User: This site on L-2-amino-thiazoline-4-carboxylic acid hydrolase, from the PVC group, mixes greasy helical surfaces with charged side chains. How can a minibinder cover the former while accommodating the latter?

Target: MLRYRETGELHKDFHGSMNAAVEYVGSRYGREGLREVFRNTAQKVYRSIYKKLKAGDWSELLEHWHYFMTREGADFSIAVTDTEAVMTVRRCPAVAHLRDLGMTPSVFFCDQTVLLNEAWCEGTPFEAVTEITGEGRCVQRIRLSRPLSGRDDEGKKEGSHDSE

Starting binder: EFEFDEDEFDEIFEEIDEELPDDLKEILRNFDMMVYAQYKGVRIGDKTRRKIKKIEKEPVKDPFGSKEVKKKFKKYLKKRKKK

Predicted structure:
Amino acid sequence: MLRYRETGELHKDFHGSMNAAVEYVGSRYGREGLREVFRNTAQKVYRSIYKKLKAGDWSELLEHWHYFMTREGADFSIAVTDTEAVMTVRRCPAVAHLRDLGMTPSVFFCDQTVLLNEAWCEGTPFEAVTEITGEGRCVQRIRLSRPLSGRDDEGKKEGSHDSE
Amino acid sequence: EFEFDEDEFDEIFEEIDEELPDDLKEILRNFDMMVYAQYKGVRIGDKTRRKIKKIEKEPVKDPFGSKEVKKKFKKYLKKRKKK
Repeated sequence: MLRYRETGELHKDFHGSMNAAVEYVGSRYGREGLREVFRNTAQKVYRSIYKKLKAGDWSELLEHWHYFMTREGADFSIAVTDTEAVMTVRRCPAVAHLRDLGMTPSVFFCDQTVLLNEAWCEGTPFEAVTEITGEGRCVQRIRLSRPLSGRDDEGKKEGSHDSE
Repeated sequence: EFEFDEDEFDEIFEEIDEELPDDLKEILRNFDMMVYAQYKGVRIGDKTRRKIKKIEKEPVKDPFGSKEVKKKFKKYLKKRKKK
């Protein structure tokens, strides 16, 4: 999908507005209300990414992660294997922006990341695991949903059965 | 300069379940418009930005403490999970 050409400054007031919105929804409706908000965002606003994830294709999500974090000046890295994509965020640009403005991040602020990632993976072959490791630091994982067996391990143990 | 695609955004917003509380629908529309603009790399107008920022400055009175609003939201969650 082609992105529209950007013609303005970075949307840094977005992070302040997000902080206020998640505080409002979280305080009044709890985490279930936040989940409804971010399900809509993930599956409707980002529907191109979501449709590809449903087809087993994370390429647009990884492009979005790289584009957004690069544009925002994050300290981050993305490592990809056949079964897992891991983004490590060492300095979250959103939290940094809030602190530069003298604002306090809502206790719900990182729930946007956790719940968005989970909602992107709903009904897809992928699952999301997001760990908040400190202020402005997290590890976001998207991986193929095979929680019980590790099929490759069983295949390797049966490697003497070359009939497959 | 690419134009903001309001028809595409309005189609997305119209898919939101009408049983969702009105204030939550308003927040969803305003927030998702900003997300859409940032995702597509387009500008949003200053009027819309100011509307969203009012949430920061003047906390809404908590009508959501009412039993009616909480009941409607729980009913919405129950219906959605059955789909």

Reply: It has to shield nonpolar atoms while leaving charges with partners or water. The structures and binding outcomes here are all computed, with no measured affinities behind them. Each variant is compared with the parent sequence, the best binder so far.

User: What does Val60Lys in the binder's third helix do?

Reply: Predicted binding is about unchanged, so the parent sequence stays. Valine rests against target Tyr24, whereas lysine meets target Glu23, perhaps an even trade.

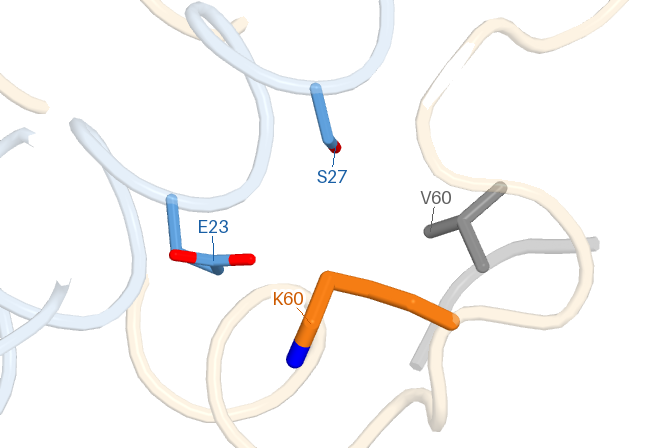
Val60Lys near target Glu23 and Ser27, with the old binder overlaid on the new pose (old side chain gray, new orange, target blue). The close-ups each come from a single predicted structure, whose polar contacts are dashed; a bond that most other predictions lack is treated as absent in the text.

User: And Tyr36His/Val60Glu?

Reply: The pair is predicted to impair binding and is dropped. The original residues touch target Val45 and Tyr24, respectively. The variant cannot be placed reliably, so contacts offer no explanation.

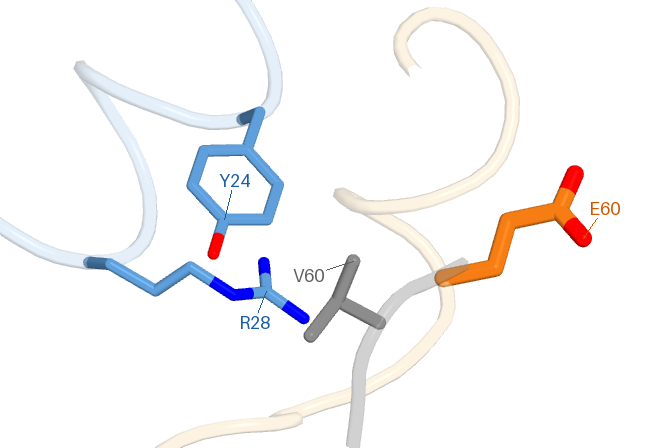
Val60Glu, overlaid on the earlier pose, near target Tyr24 and Arg28.

User: What about Gln38Arg/Pro59Leu?

Reply: This is predicted to improve binding and becomes the parent sequence. In the second helix, Arg38 keeps glutamine's contacts with target Phe14 and Phe68, gives up His11, and forms a salt bridge to Glu72. Binder Leu59 reaches target Tyr24, where proline had no lasting contact. Either the charge pair or the added packing could be responsible.

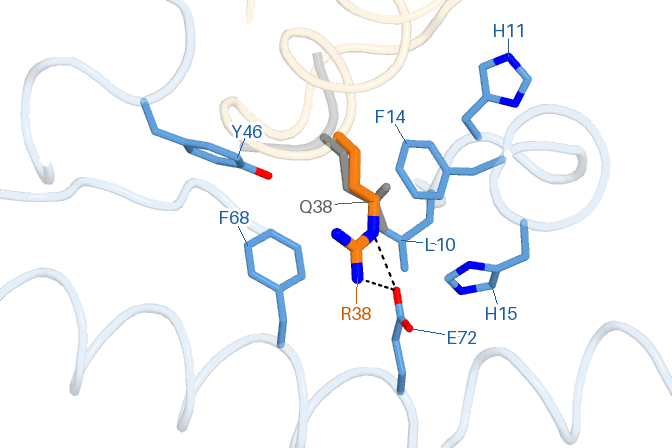
Gln38Arg among target His11, Phe14, Phe68 and Glu72.

User: How does Asp32Leu/Met34Ser/Arg43Asp/Ser66Tyr fare?

Reply: Modelled binding stays level, and nothing is kept. Leu32 loses hydrogen bonds to target Asn40 and Thr41, and Ser34 loses target Ser17. New contacts from Asp43 to target Arg3 and Tyr66 to target Arg28 may compensate.

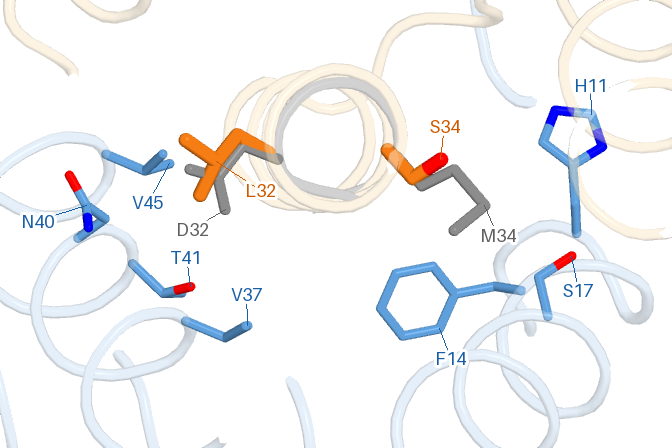
Asp32Leu/Met34Ser near target Phe14, Ser17, Asn40 and Thr41.

User: And Ile27Asp/Leu28Glu/Arg49Met/Leu77Gln?

Reply: It is predicted to diminish binding greatly and is discarded. No dependable pose emerges, but the parent's Ile27 and Leu28 cover target Tyr24, Val25, Val37 and Asn40. Stripping water from two carboxylates on this largely nonpolar surface is probably costly.

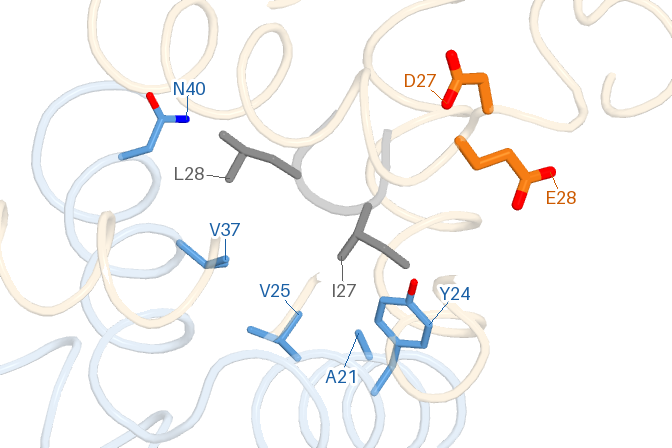
Ile27Asp/Leu28Glu, overlaid on the earlier pose, near target Tyr24, Val25 and Val37.

User: What happens with Pro21Thr/Leu59Phe?

Reply: These mutations are predicted to impair binding, so neither stays. Thr21 only grazes target Tyr29, which proline lay against. Phe59 still meets target Tyr24, but the binder shifts and its Asp23 loses a hydrogen bond to that ring's hydroxyl.

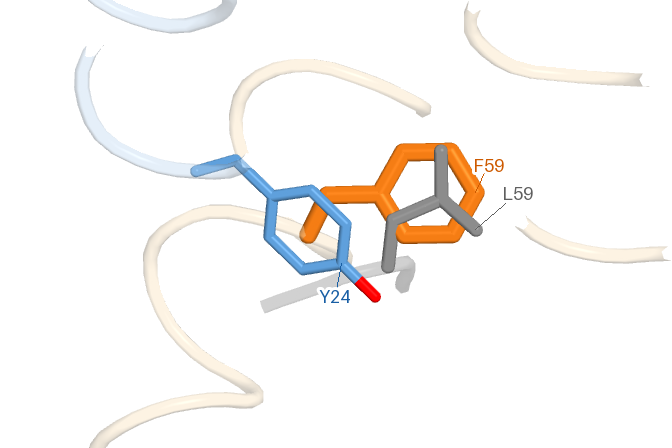
Leu59Phe beside target Tyr24.

User: What about Glu15Met/Ser66Asp?

Reply: No real change in binding is predicted, and the parent sequence stands. Met15 preserves the packing and backbone hydrogen bond with target Lys44, while Asp66 gives up only a faint touch on target Arg28.

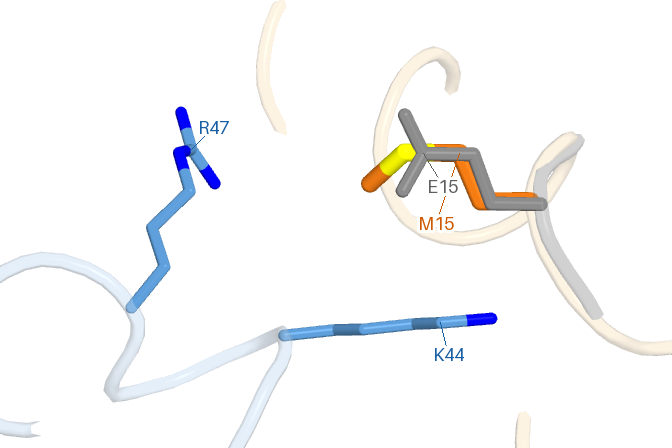
Glu15Met near target Lys44 and Arg47.

User: And Glu1Asp?

Reply: It leaves predicted binding much the same and is not adopted. Neither acid at this terminus engages the target consistently.

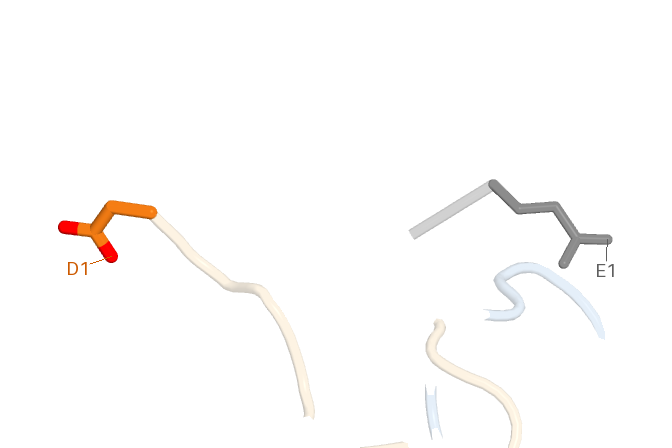
Glu1Asp, with the old binder overlaid on the new pose and no target residue nearby.

User: What does Arg49Tyr do?

Reply: Tyrosine is predicted to boost binding and is carried forward. In the third helix, arginine sat close to the like-charged target Lys12. Tyrosine packs against that lysine without a charge, plausibly relieving repulsion. Binder Lys53 also gains a hydrogen bond to target Ser17.

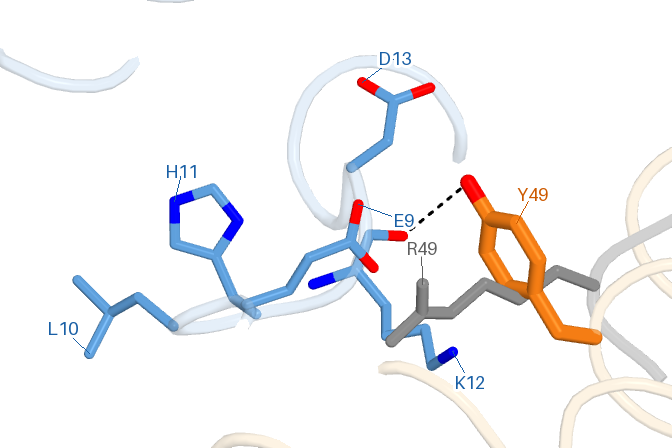
Arg49Tyr near target His11, Lys12 and Asp13.

User: How about Tyr39Asp/Glu56Val?

Reply: The combination is predicted to impair binding severely and is rejected. Binder Tyr39 contacts target Tyr46, Ile49 and His64 and hydrogen-bonds to Glu60. Aspartate keeps only Tyr46 of these, though it adds a backbone hydrogen bond with target Arg5. Val56 loses glutamate's hydrogen bond to target Ser17.

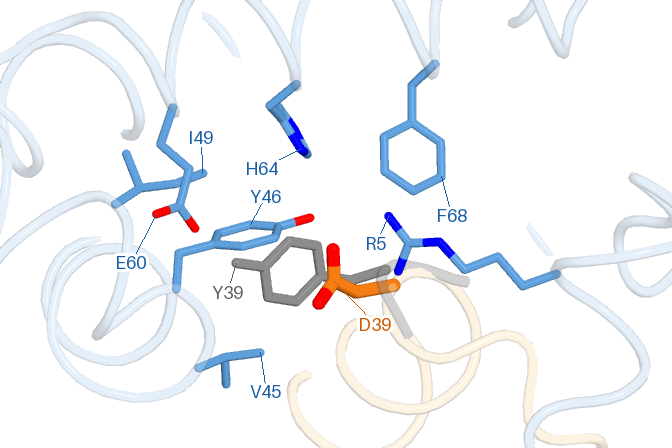
Tyr39Asp among target Tyr46, Ile49, Glu60 and His64.

User: And Asp23Glu/Ile44Asp?

Reply: This variant is predicted to diminish binding sharply and is set aside. Binder Asp23 hydrogen-bonds to target Tyr24 and Tyr29 and pairs with Arg28. Glutamate holds none of them, and the binder moves. Since binder Ile44 scarcely touched the target, the extra methylene at 23 is the likelier cause: equal charge does not ensure equal fit.

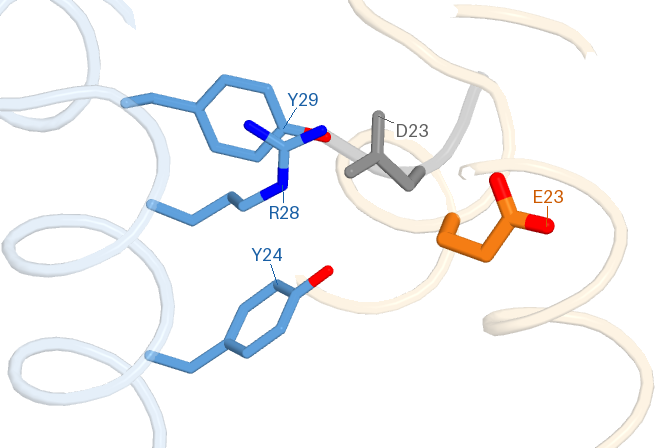
Asp23Glu near target Tyr24, Arg28 and Tyr29.

User: What about Gly65Asp/Arg80Lys?

Reply: Expected binding holds steady, and so does the parent sequence. In the fourth helix, position 65 still just brushes target Arg28. Lys80 loses the salt bridge to target Glu36, suggesting that this bridge contributes little.

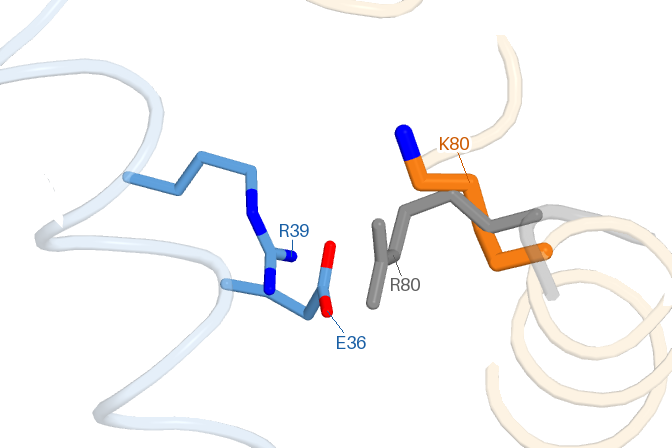
Arg80Lys near target Glu36 and Arg39.

User: How does Ile27Val/Val35Ser/Glu56Val/Val60Lys fare?

Reply: Together they are predicted to improve binding, and all enter the parent sequence. Val27 adds target Val25, and Val56 trades target Ser17 for Ala21. Ser35 retains only target Tyr46, while Lys60 skims target Tyr24. Small nonpolar groups may fit this alanine-bearing helix better, but no single mutation can be credited.

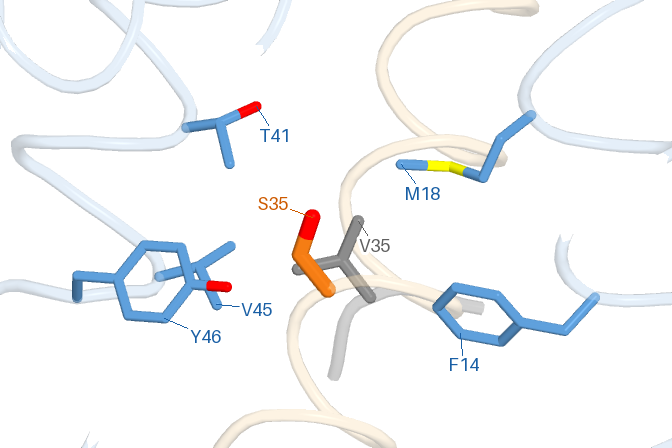
Val35Ser near target Phe14, Thr41, Val45 and Tyr46.

User: And Asp23His/Val27Phe/Arg43Glu/Tyr76Leu?

Reply: That set is predicted to impair binding heavily and is dropped. It replaces binder Asp23 with its polar network, turns the partner of target Glu6 negative, and removes a hydroxyl bonded to target Glu36. Phe27 might also crowd the interface, but without a trustworthy pose the cause is uncertain.

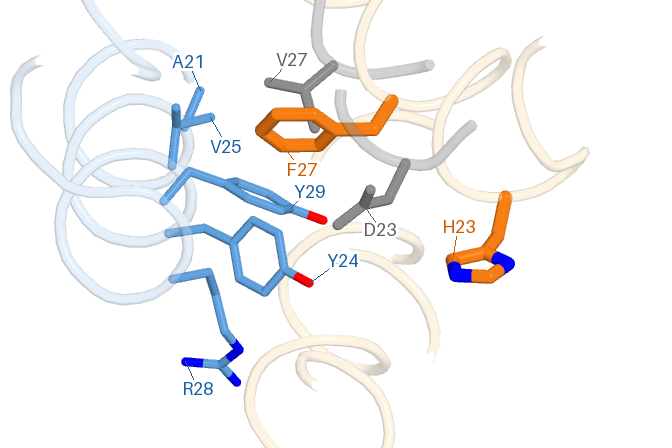
Asp23His/Val27Phe near target Tyr24, Val25, Arg28 and Tyr29.

User: What does Arg38Gln/Tyr49Arg do?

Reply: Restoring these starting residues is predicted to diminish binding greatly, so the parent sequence remains. Gln38 loses the bridge to target Glu72. Arg49 hydrogen-bonds to target His11 but lacks tyrosine's packing against target Asp13 and Phe14.

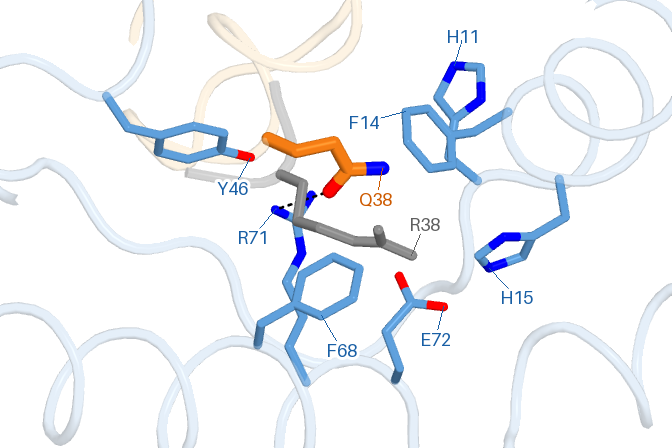
Arg38Gln near target Phe14, Phe68 and Glu72.

User: And Tyr39Asp alone?

Reply: It is predicted to impair binding severely and is not kept. There is no reliable pose, but this variant isolates the mutation. Aspartate presumably leaves the ring's space empty and brings negative charge toward target Glu60.

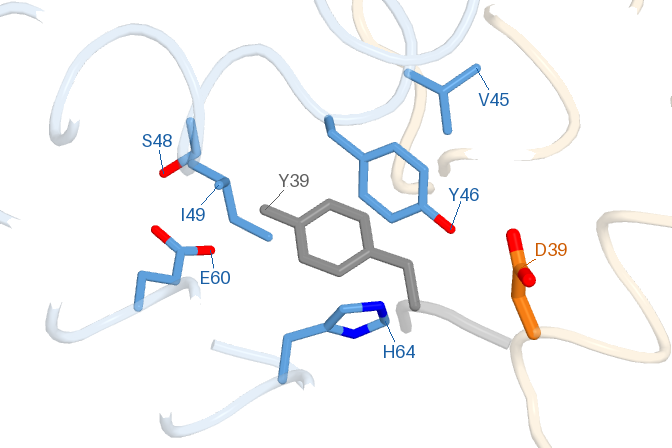
Tyr39Asp, overlaid on the earlier pose, near target Tyr46, Ile49, Glu60 and His64.

User: What about Asp23Lys/Phe31Leu/Lys40Ile/Lys53Ala?

Reply: These are predicted to diminish binding steeply, and none is retained. The binder shifts, Lys23 loses aspartate's partners, and Ala53 loses the bridge to target Asp13. Leu31 keeps target Met18 and Ala21 but leaves Val22, Val37 and Phe38. A new backbone hydrogen bond from Ile40 to target Arg5 apparently cannot compensate.

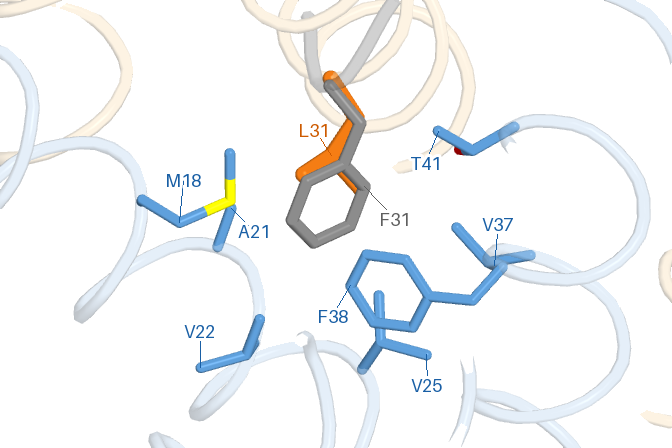
Phe31Leu among target Met18, Ala21, Val37 and Phe38.

User: And Phe31Ile/Met34Leu?

Reply: This pair is predicted to boost binding and is adopted. Ile31 keeps target Met18, Ala21, Val37 and Phe38, losing only Val22. Leu34, like methionine, covers target Phe14, Ser17 and Met18. Branched side chains may fit more snugly, though such similar contacts do not explain the gain.

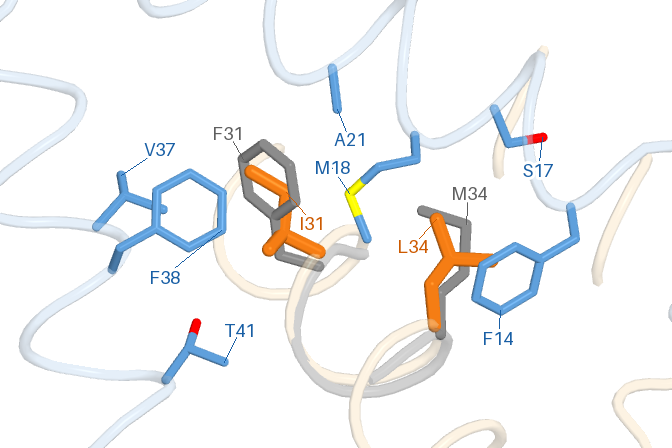
Phe31Ile/Met34Leu near target Phe14, Met18, Val37 and Phe38.

User: Which design is best overall?

Reply: The one carrying Ile27Val/Phe31Ile/Met34Leu/Val35Ser/Gln38Arg/Arg49Tyr/Glu56Val/Pro59Leu/Val60Lys, a combination predicted to improve binding greatly over the start, with a confidently modelled interface.

Final binder: EFEFDEDEFDEIFEEIDEELPDDLKEVLRNIDMLSYARYKGVRIGDKTYRKIKKIVKELKKDPFGSKEVKKKFKKYLKKRKKK

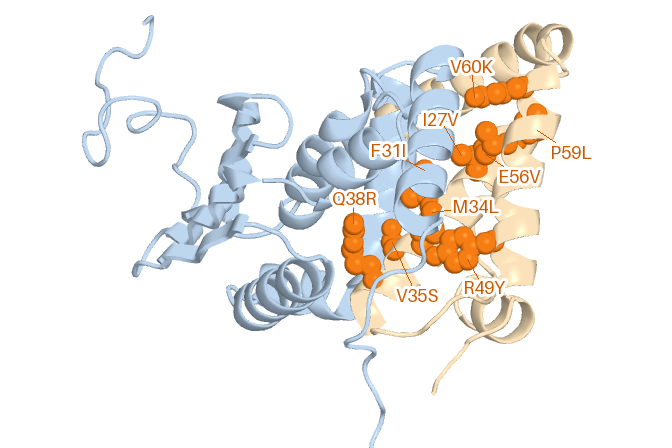
The final complex, with the target pale blue, the binder pale orange and side chains changed from the start as orange spheres.

User: What does this target want from a binder?

Reply: The predictions favor a second helix with aliphatic side chains at binder positions 24, 27, 28, 31 and 34, covering the target's nonpolar face around Phe14, Met18, Val25 and Val37. Specific polar partners flank that strip: binder Asp23 for target Tyr24, Arg28 and Tyr29; binder Arg38 for target Glu72; and binder Tyr39 for target Glu60 and the surrounding packing. On the third helix, they favor tyrosine at 49, with valine at 56 and leucine at 59. Only Tyr39 and Tyr49 are supported by single mutations; the rest are inferred from combinations and contacts.

They disfavor aspartate at binder position 39 and arginine at 49 and, less certainly, acids at 27 and 28 or replacing Asp23, even with glutamate.